# Side-chain preferences of a minibinder against a HigA antidote protein

A tryptophan sits at one edge of the binding site, just before a short loop of glycine, isoleucine and asparagine. Nearby helices supply leucines, glutamates and arginines, and a proline-containing loop completes the surface. The target is a HigA-family addiction module antidote protein from a Chitinophagaceae bacterium, and the binder is a helical protein of 92 residues.

Target sequence: MNKAIGRDGHELHGGPTNPPGELVKEEMEERNLTQKEFAKMLDIEQSNLSDILNGKRRLNASFALKLEKIWGINAELWVGLQARYELANEREKLKEMHA

Starting binder: SIPKEFISGLFELLYLVNNAPNLSEEEKKEIKKIIREVVKPAEKADKEKVKEFLDKLEEKLEEALPAPEERPELLADPEIKKLVKEVKESAQ

Modelled complex:
Amino acid sequence: MNKAIGRDGHELHGGPTNPPGELVKEEMEERNLTQKEFAKMLDIEQSNLSDILNGKRRLNASFALKLEKIWGINAELWVGLQARYELANEREKLKEMHA
Amino acid sequence: SIPKEFISGLFELLYLVNNAPNLSEEEKKEIKKIIREVVKPAEKADKEKVKEFLDKLEEKLEEALPAPEERPELLADPEIKKLVKEVKESAQ
Repeated sequence: MNKAIGRDGHELHGGPTNPPGELVKEEMEERNLTQKEFAKMLDIEQSNLSDILNGKRRLNASFALKLEKIWGINAELWVGLQARYELANEREKLKEMHA
Repeated sequence: SIPKEFISGLFELLYLVNNAPNLSEEEKKEIKKIIREVVKPAEKADKEKVKEFLDKLEEKLEEALPAPEERPELLADPEIKKLVKEVKESAQ
């Protein structure tokens, strides 16, 4: 077992560390969409899409509503995953600071 | 029909599996494949196939996570468990 997996009680405060954009990218690939095609469907610039998919840009409410429109998956899911990701990152930063 | 909350719950489960520290990459890939086998018929409101693949998913999760108290991180989300139960009941 990897000790980074949260079986150590000292590290159970962190949530998932992957940006939710990676889940969007997986779903895009499952639907056989290129980033160029997907950006056109979403009516956004391909560079902005790329940044969201790799976690460099927030998955905001506007993007989440676009996903809901084209995929039928509630925007609340996407916004919620982004919030979970941001909290996990902030908790990790606090752990590093209080030493 | 299949509630939209159920499909959202399946995507939340995909995210949780991606980030599960106690699953190998092979286990993650296999479990995610089964989850997506539930998503596809759920999008088409095909309750019979949803029930079939949900049963398969539950069996795989029990194999990978034999009891919640032994692997609580993946099964610690009561909303996912509630949504799975609700869909199985509506598919009867």

All structures and binding outcomes here are predictions, with no experimental measurement behind them. Each design is made from, and compared with, the current lead, initially the starting binder. Mutated positions always belong to the binder.

## Helix 1 and the target's proline-containing loop

The first design changes Y to V at position 15 in helix 1, where tyrosine packs against target P16, P20 and L81 and hydrogen-bonds to the backbone of target N18. Predicted binding is reduced. Valine retains only L81, the binder shifts, and polar contacts elsewhere disappear, including the salt bridge from binder E12 to target R84. Valine is probably too short to span this surface.

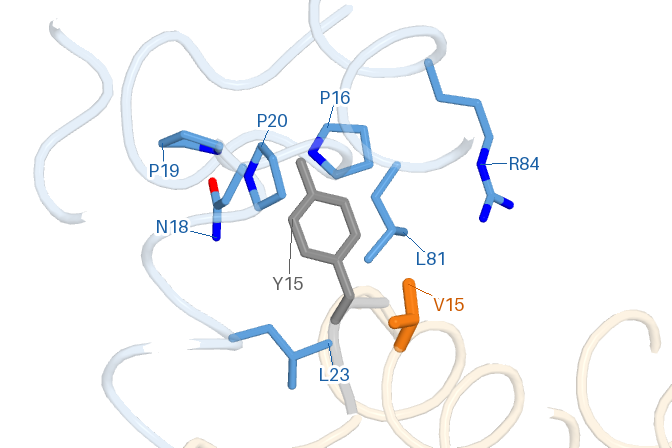
Y to V at position 15 near target N18, P20 and L81, with the old side chain gray, the new one orange and target residues blue. Here and below, any dashes link polar atoms that lie close in one sampled model; a bond that most other predictions lack is treated as absent in the text.

Next come N to T at position 19, P to D at 21 and D to E at 77. Binder N19 packs against target P16 and N18, hydrogen-bonding to the latter; of the two loop residues, P21 has no stable contact and D77 grazes target R84. Predicted binding is essentially unchanged. In a shifted pose, threonine still rests on target N18, D21 brushes target R7 and E77 makes no lasting contact. The asparagine's hydrogen bonds appear dispensable in this combination.

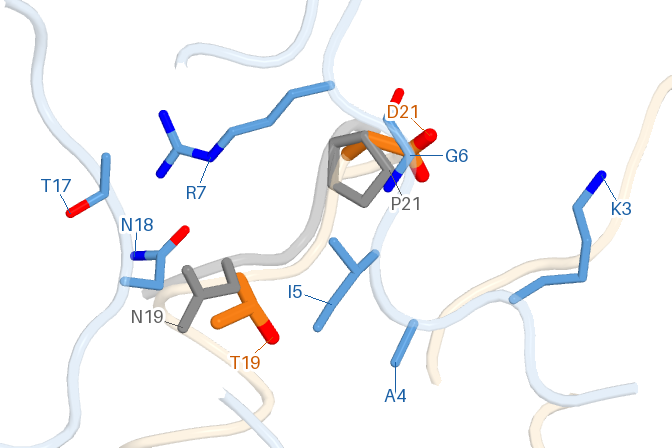
N to T at position 19 and P to D at 21, with target R7, T17 and N18.

Another design combines E to I at position 5, Y to F at 15 and E to F at 73. Binder E5 skims target N74, Y15 lies across the proline-containing loop, and the loop residue E73 is unengaged. Computed binding stays level. The pose moves, with I5 still skimming target N74 and F73 grazing target L12. F15 loses the hydrogen bond but covers target T17, P20 and L81, suggesting that the ring matters more than the hydroxyl.

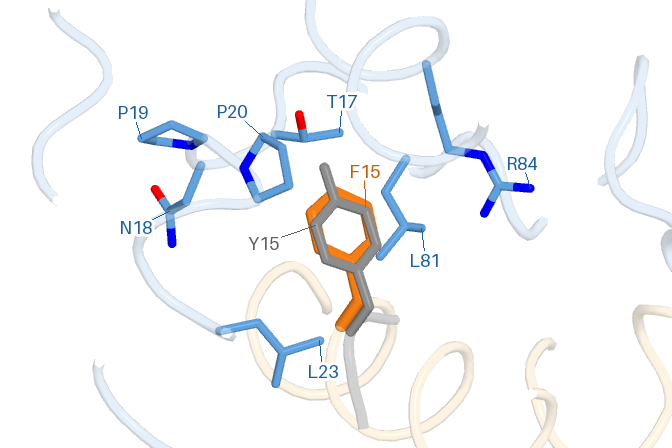
Y to F at position 15 near target T17, P20 and L81, with the old binder overlaid on the new pose.

## Helix 1 against the target's I73, N74 and E27

Changing S to A at position 8 removes a hydroxyl that hydrogen-bonds to the backbone of target N74. Predicted binding holds steady. Alanine lightly touches target I73, N74 and L77, so a small side chain seems sufficient without that bond.

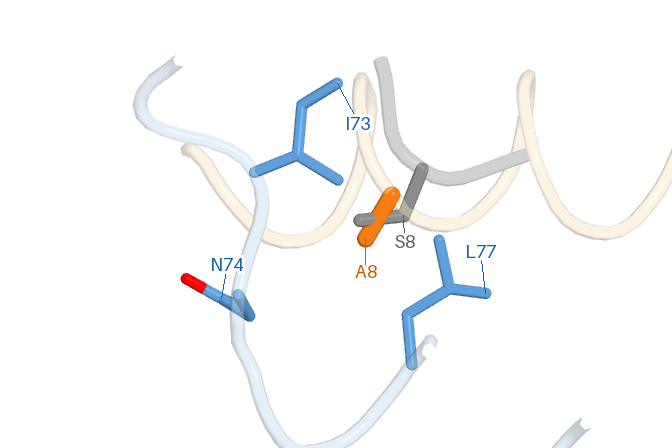
S to A at position 8, beside target I73, N74 and L77.

The same serine is replaced in a design with S to W at position 8, N to V at 22 and E to N at 73; neither loop residue originally holds a contact. Computed binding goes down sharply. Tryptophan packs on target I73 and N74, V22 grazes target L12 and N73 stays free. The binder shifts, gaining a salt bridge from its E79 to target R84 but losing the bond from its N18 to target E26. Tryptophan's bulk is a plausible cause, though not an isolated one.

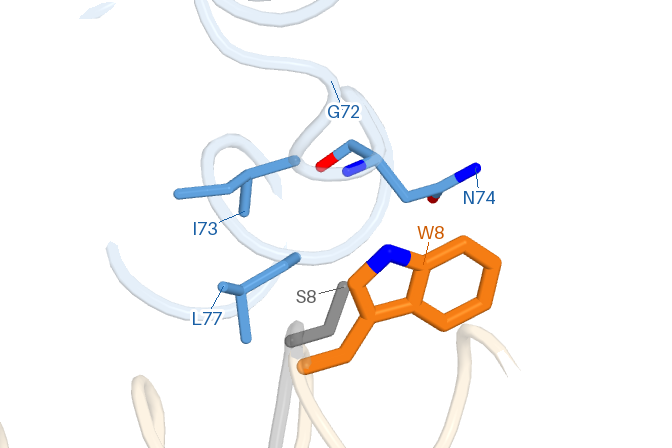
S to W at position 8, with target G72, I73, N74 and L77.

The following design carries F to Y at position 11, L to K at 14 and I to F at 80. Binder F11 lies against target E27, I73 and L77, L14 against target L23, and I80, in helix 4, has no steady partner. Predicted binding is improved, making this the current lead. Y11 and K14 preserve the packing and add, respectively, a hydrogen bond and a salt bridge to target E27, while F80 remains unengaged. As the pose adjusts, binder R36 also pairs with target E30. Better complementarity to these glutamates may explain the gain, but no single mutation can be credited.

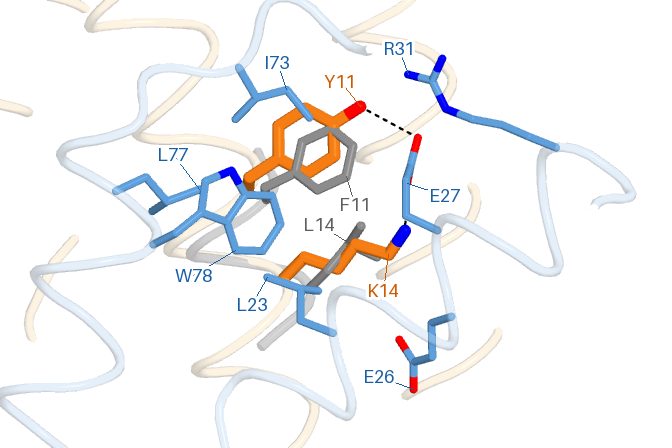
F to Y at position 11 and L to K at 14, with target L23, E27, I73 and L77.

On this lead, S to K at position 8 accompanies P to N at 21 and K to H at 32. Binder S8 hydrogen-bonds to target N74, P21 brushes target I5, and K32, in helix 2, forms a salt bridge with target E26. The result is a large fall in predicted binding. The binder moves: K8 rests on target E76 and L77, N21 bonds to the backbone of target H13, and H32 scarcely reaches target E26. Crowding at position 8 and the lost charge pair could both contribute.

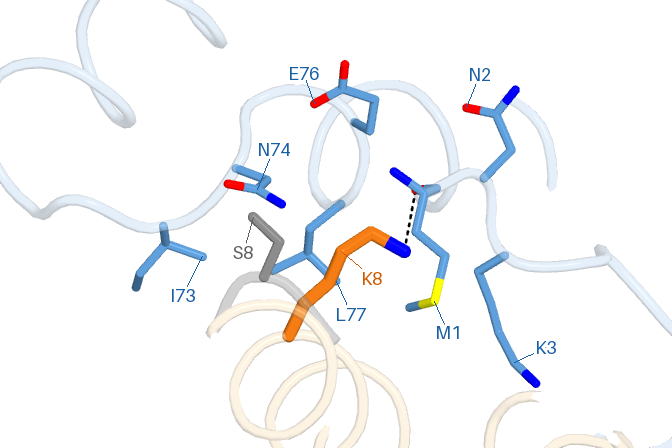
S to K at position 8, near target N74, E76 and L77.

Three helix 1 mutations follow: K to Y at position 4, E to T at 5 and Y to V at 15. Binder K4 and E5 graze the target's N74 loop, while Y15 bonds to target N18 and packs on it, P20, L23 and L81. Computed binding goes down steeply, and no reliable pose emerges. There are no new contacts to interpret, although the loss agrees with the earlier valine at position 15.

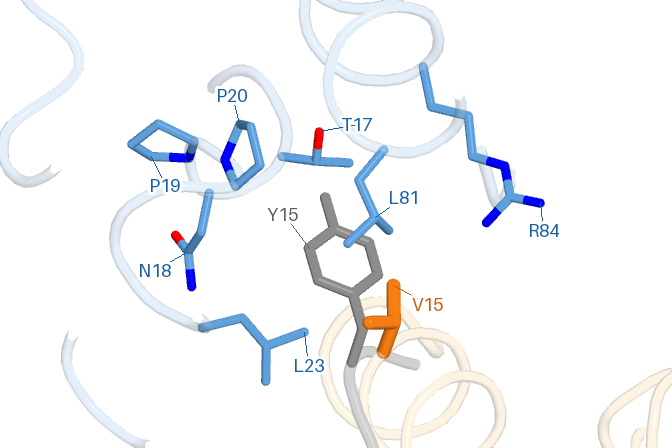
Y to V at position 15, with target N18, P20, L23 and L81.

Pairing S to V at position 8 with E to D at 27 alters the serine bonded to target N74 and a helix 2 glutamate with no stable contact. Predicted binding is reduced. Valine packs against target N74 and L77 in a shifted pose, and D27 stays unengaged, making valine the likelier cause.

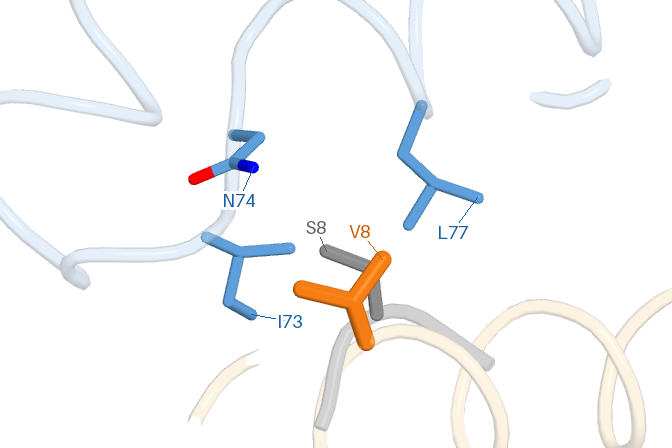
S to V at position 8, near target I73, N74 and L77.

The next pair is K to M at position 14 and N to D at 18. Binder K14 contacts target L23 and E27, and binder N18 hydrogen-bonds to target E26. Computed binding goes up, and this design becomes the current lead. Methionine keeps the L23 packing without the salt bridge; aspartate bonds to target N18 but lies near the like-charged target E26. The pose shifts, and binder K40 replaces R36 in the salt bridge to target E30. These mixed changes do not clearly explain the gain.

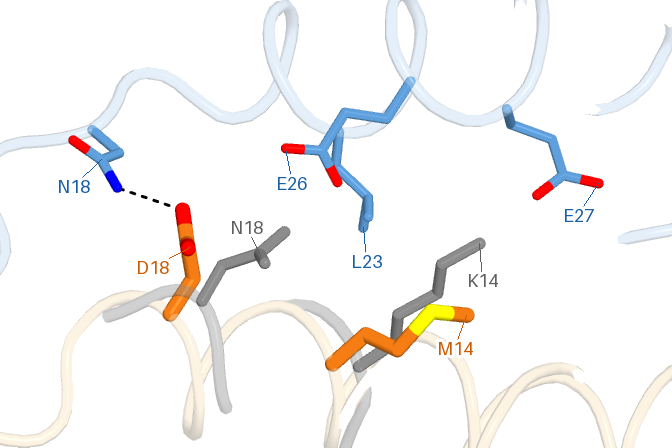
K to M at position 14 and N to D at 18, with target N18, L23, E26 and E27.

S to V at position 8 is then made alone, removing the hydrogen bond to target N74. Predicted binding falls. Valine again meets target N74 and L77, and binder K40 loses its salt bridge. Since alanine was tolerated earlier, branching and bulk probably matter more than the missing hydroxyl.

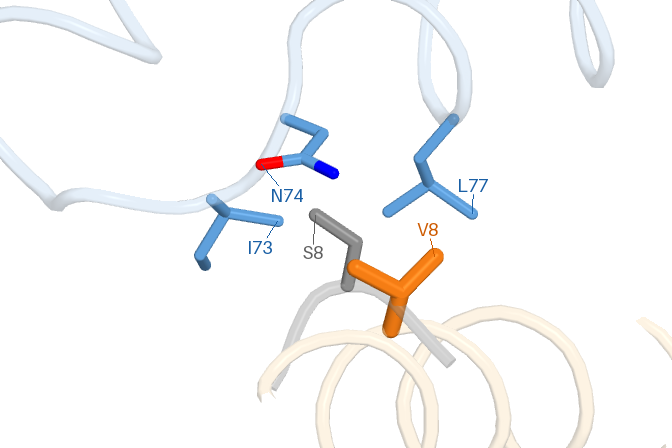
The single mutation S to V at position 8, with target I73, N74 and L77.

A related design combines E to A at position 5 with S to V at 8, where the glutamate grazes target N74 and the serine bonds to it. Computed binding goes down here too. A5 makes no steady contact and V8 packs as before, so shortening residue 5 does not appear to compensate for valine.

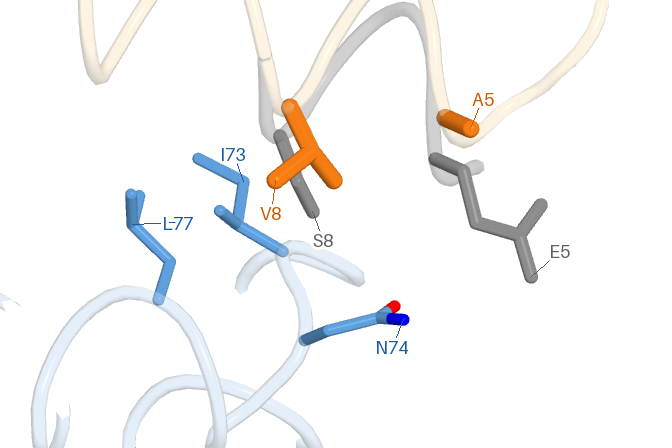
E to A at position 5 and S to V at 8, with target I73, N74 and L77.

## Helix 2 and the end of helix 1

In helix 2, E to F at position 43 replaces a glutamate paired with target R31. Predicted binding is improved, and the design takes over as the current lead. Phenylalanine packs on target I73, although binder S8 loses its hydrogen bond and Y15 its contact with target P20. Covering a hydrophobic side chain plausibly outweighs a salt bridge that competes with water.

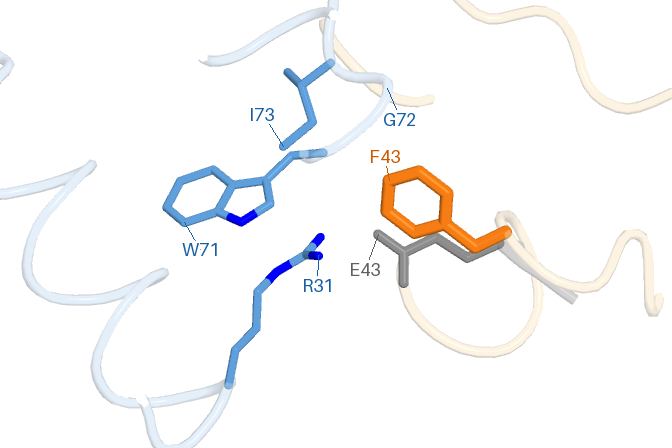
E to F at position 43, with target R31, W71 and I73.

Back in helix 1, N to K at position 19 replaces a residue that packs against target N18 and bonds to its backbone. Predicted binding is reduced. Lysine lies on target T17 instead, and binder Y15 loses its packing against target R84. Given the earlier tolerance of threonine, a compact side chain may fit this loop better.

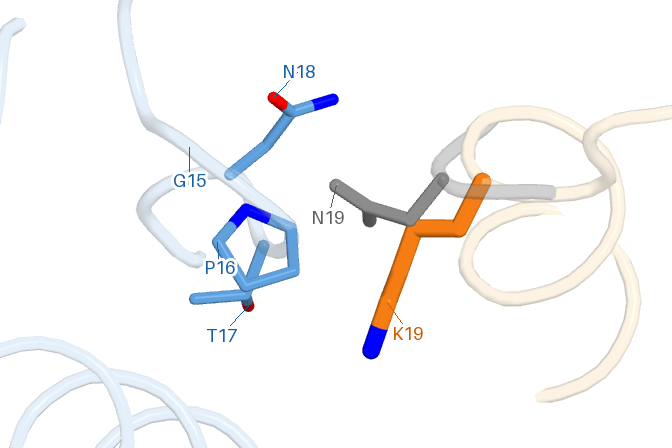
N to K at position 19, beside target P16, T17 and N18.

R to N at position 36 removes a helix 2 arginine that forms a salt bridge with target E27 and packs against target E30. Computed binding drops greatly, and the complex cannot be placed with confidence. Short, neutral asparagine presumably lacks the reach and charge these glutamates favor.

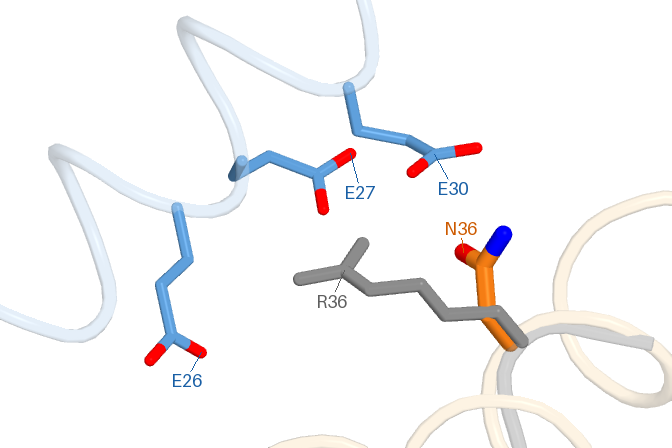
R to N at position 36 near target E26, E27 and E30, with the variant overlaid on the earlier design's pose.

D to E at position 18 lengthens an acid that bonds to target N18 and sits near target E22 and E26. Predicted binding is about the same. Glutamate only brushes target N18; binder Y15 regains target P20, while K40 loses its salt bridge. Losing a hydrogen bond may be offset by easing charge repulsion.

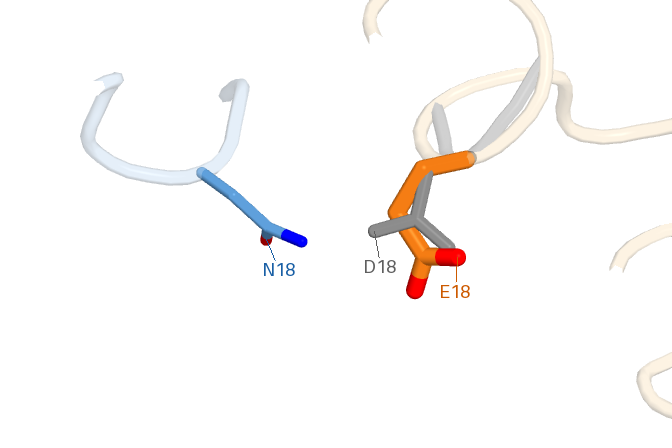
D to E at position 18 beside target N18, with the old binder overlaid on the new pose.

## The assembled interface

The best design is the lead that introduced F43. It carries Y11, M14, D18, F43 and F80, has a confidently modelled interface, and is predicted to bind far better than the starting binder.

Its sequence: SIPKEFISGLYELMYLVDNAPNLSEEEKKEIKKIIREVVKPAFKADKEKVKEFLDKLEEKLEEALPAPEERPELLADPEFKKLVKEVKESAQ

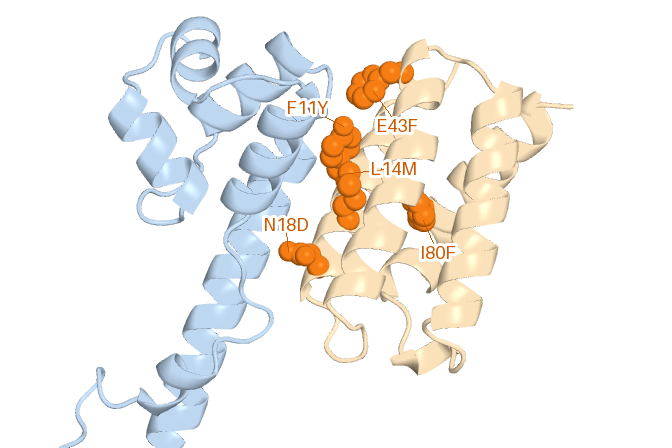
The final complex, with the target pale blue, the binder pale orange and side chains that differ from the start as orange spheres.

The predictions favor aromatic rings at three binder positions: 11, against target E27, I73 and L77; 15, between the target's N18 loop and L81; and 43, on target I73. They also favor long, positive side chains facing the target's acidic helix, above all R36 at target E27, with K32 and K40 pairing with target E26 and E30, though those lysines are not tested alone. Binder E12 complements target R84, and position 18 accepts either acid.

Position 8 is best kept small, as serine or alanine, and position 19 compact. The changes to avoid, by these predictions, are valine or larger residues at 8, valine at 15, lysine at 19 and a short, neutral replacement for R36.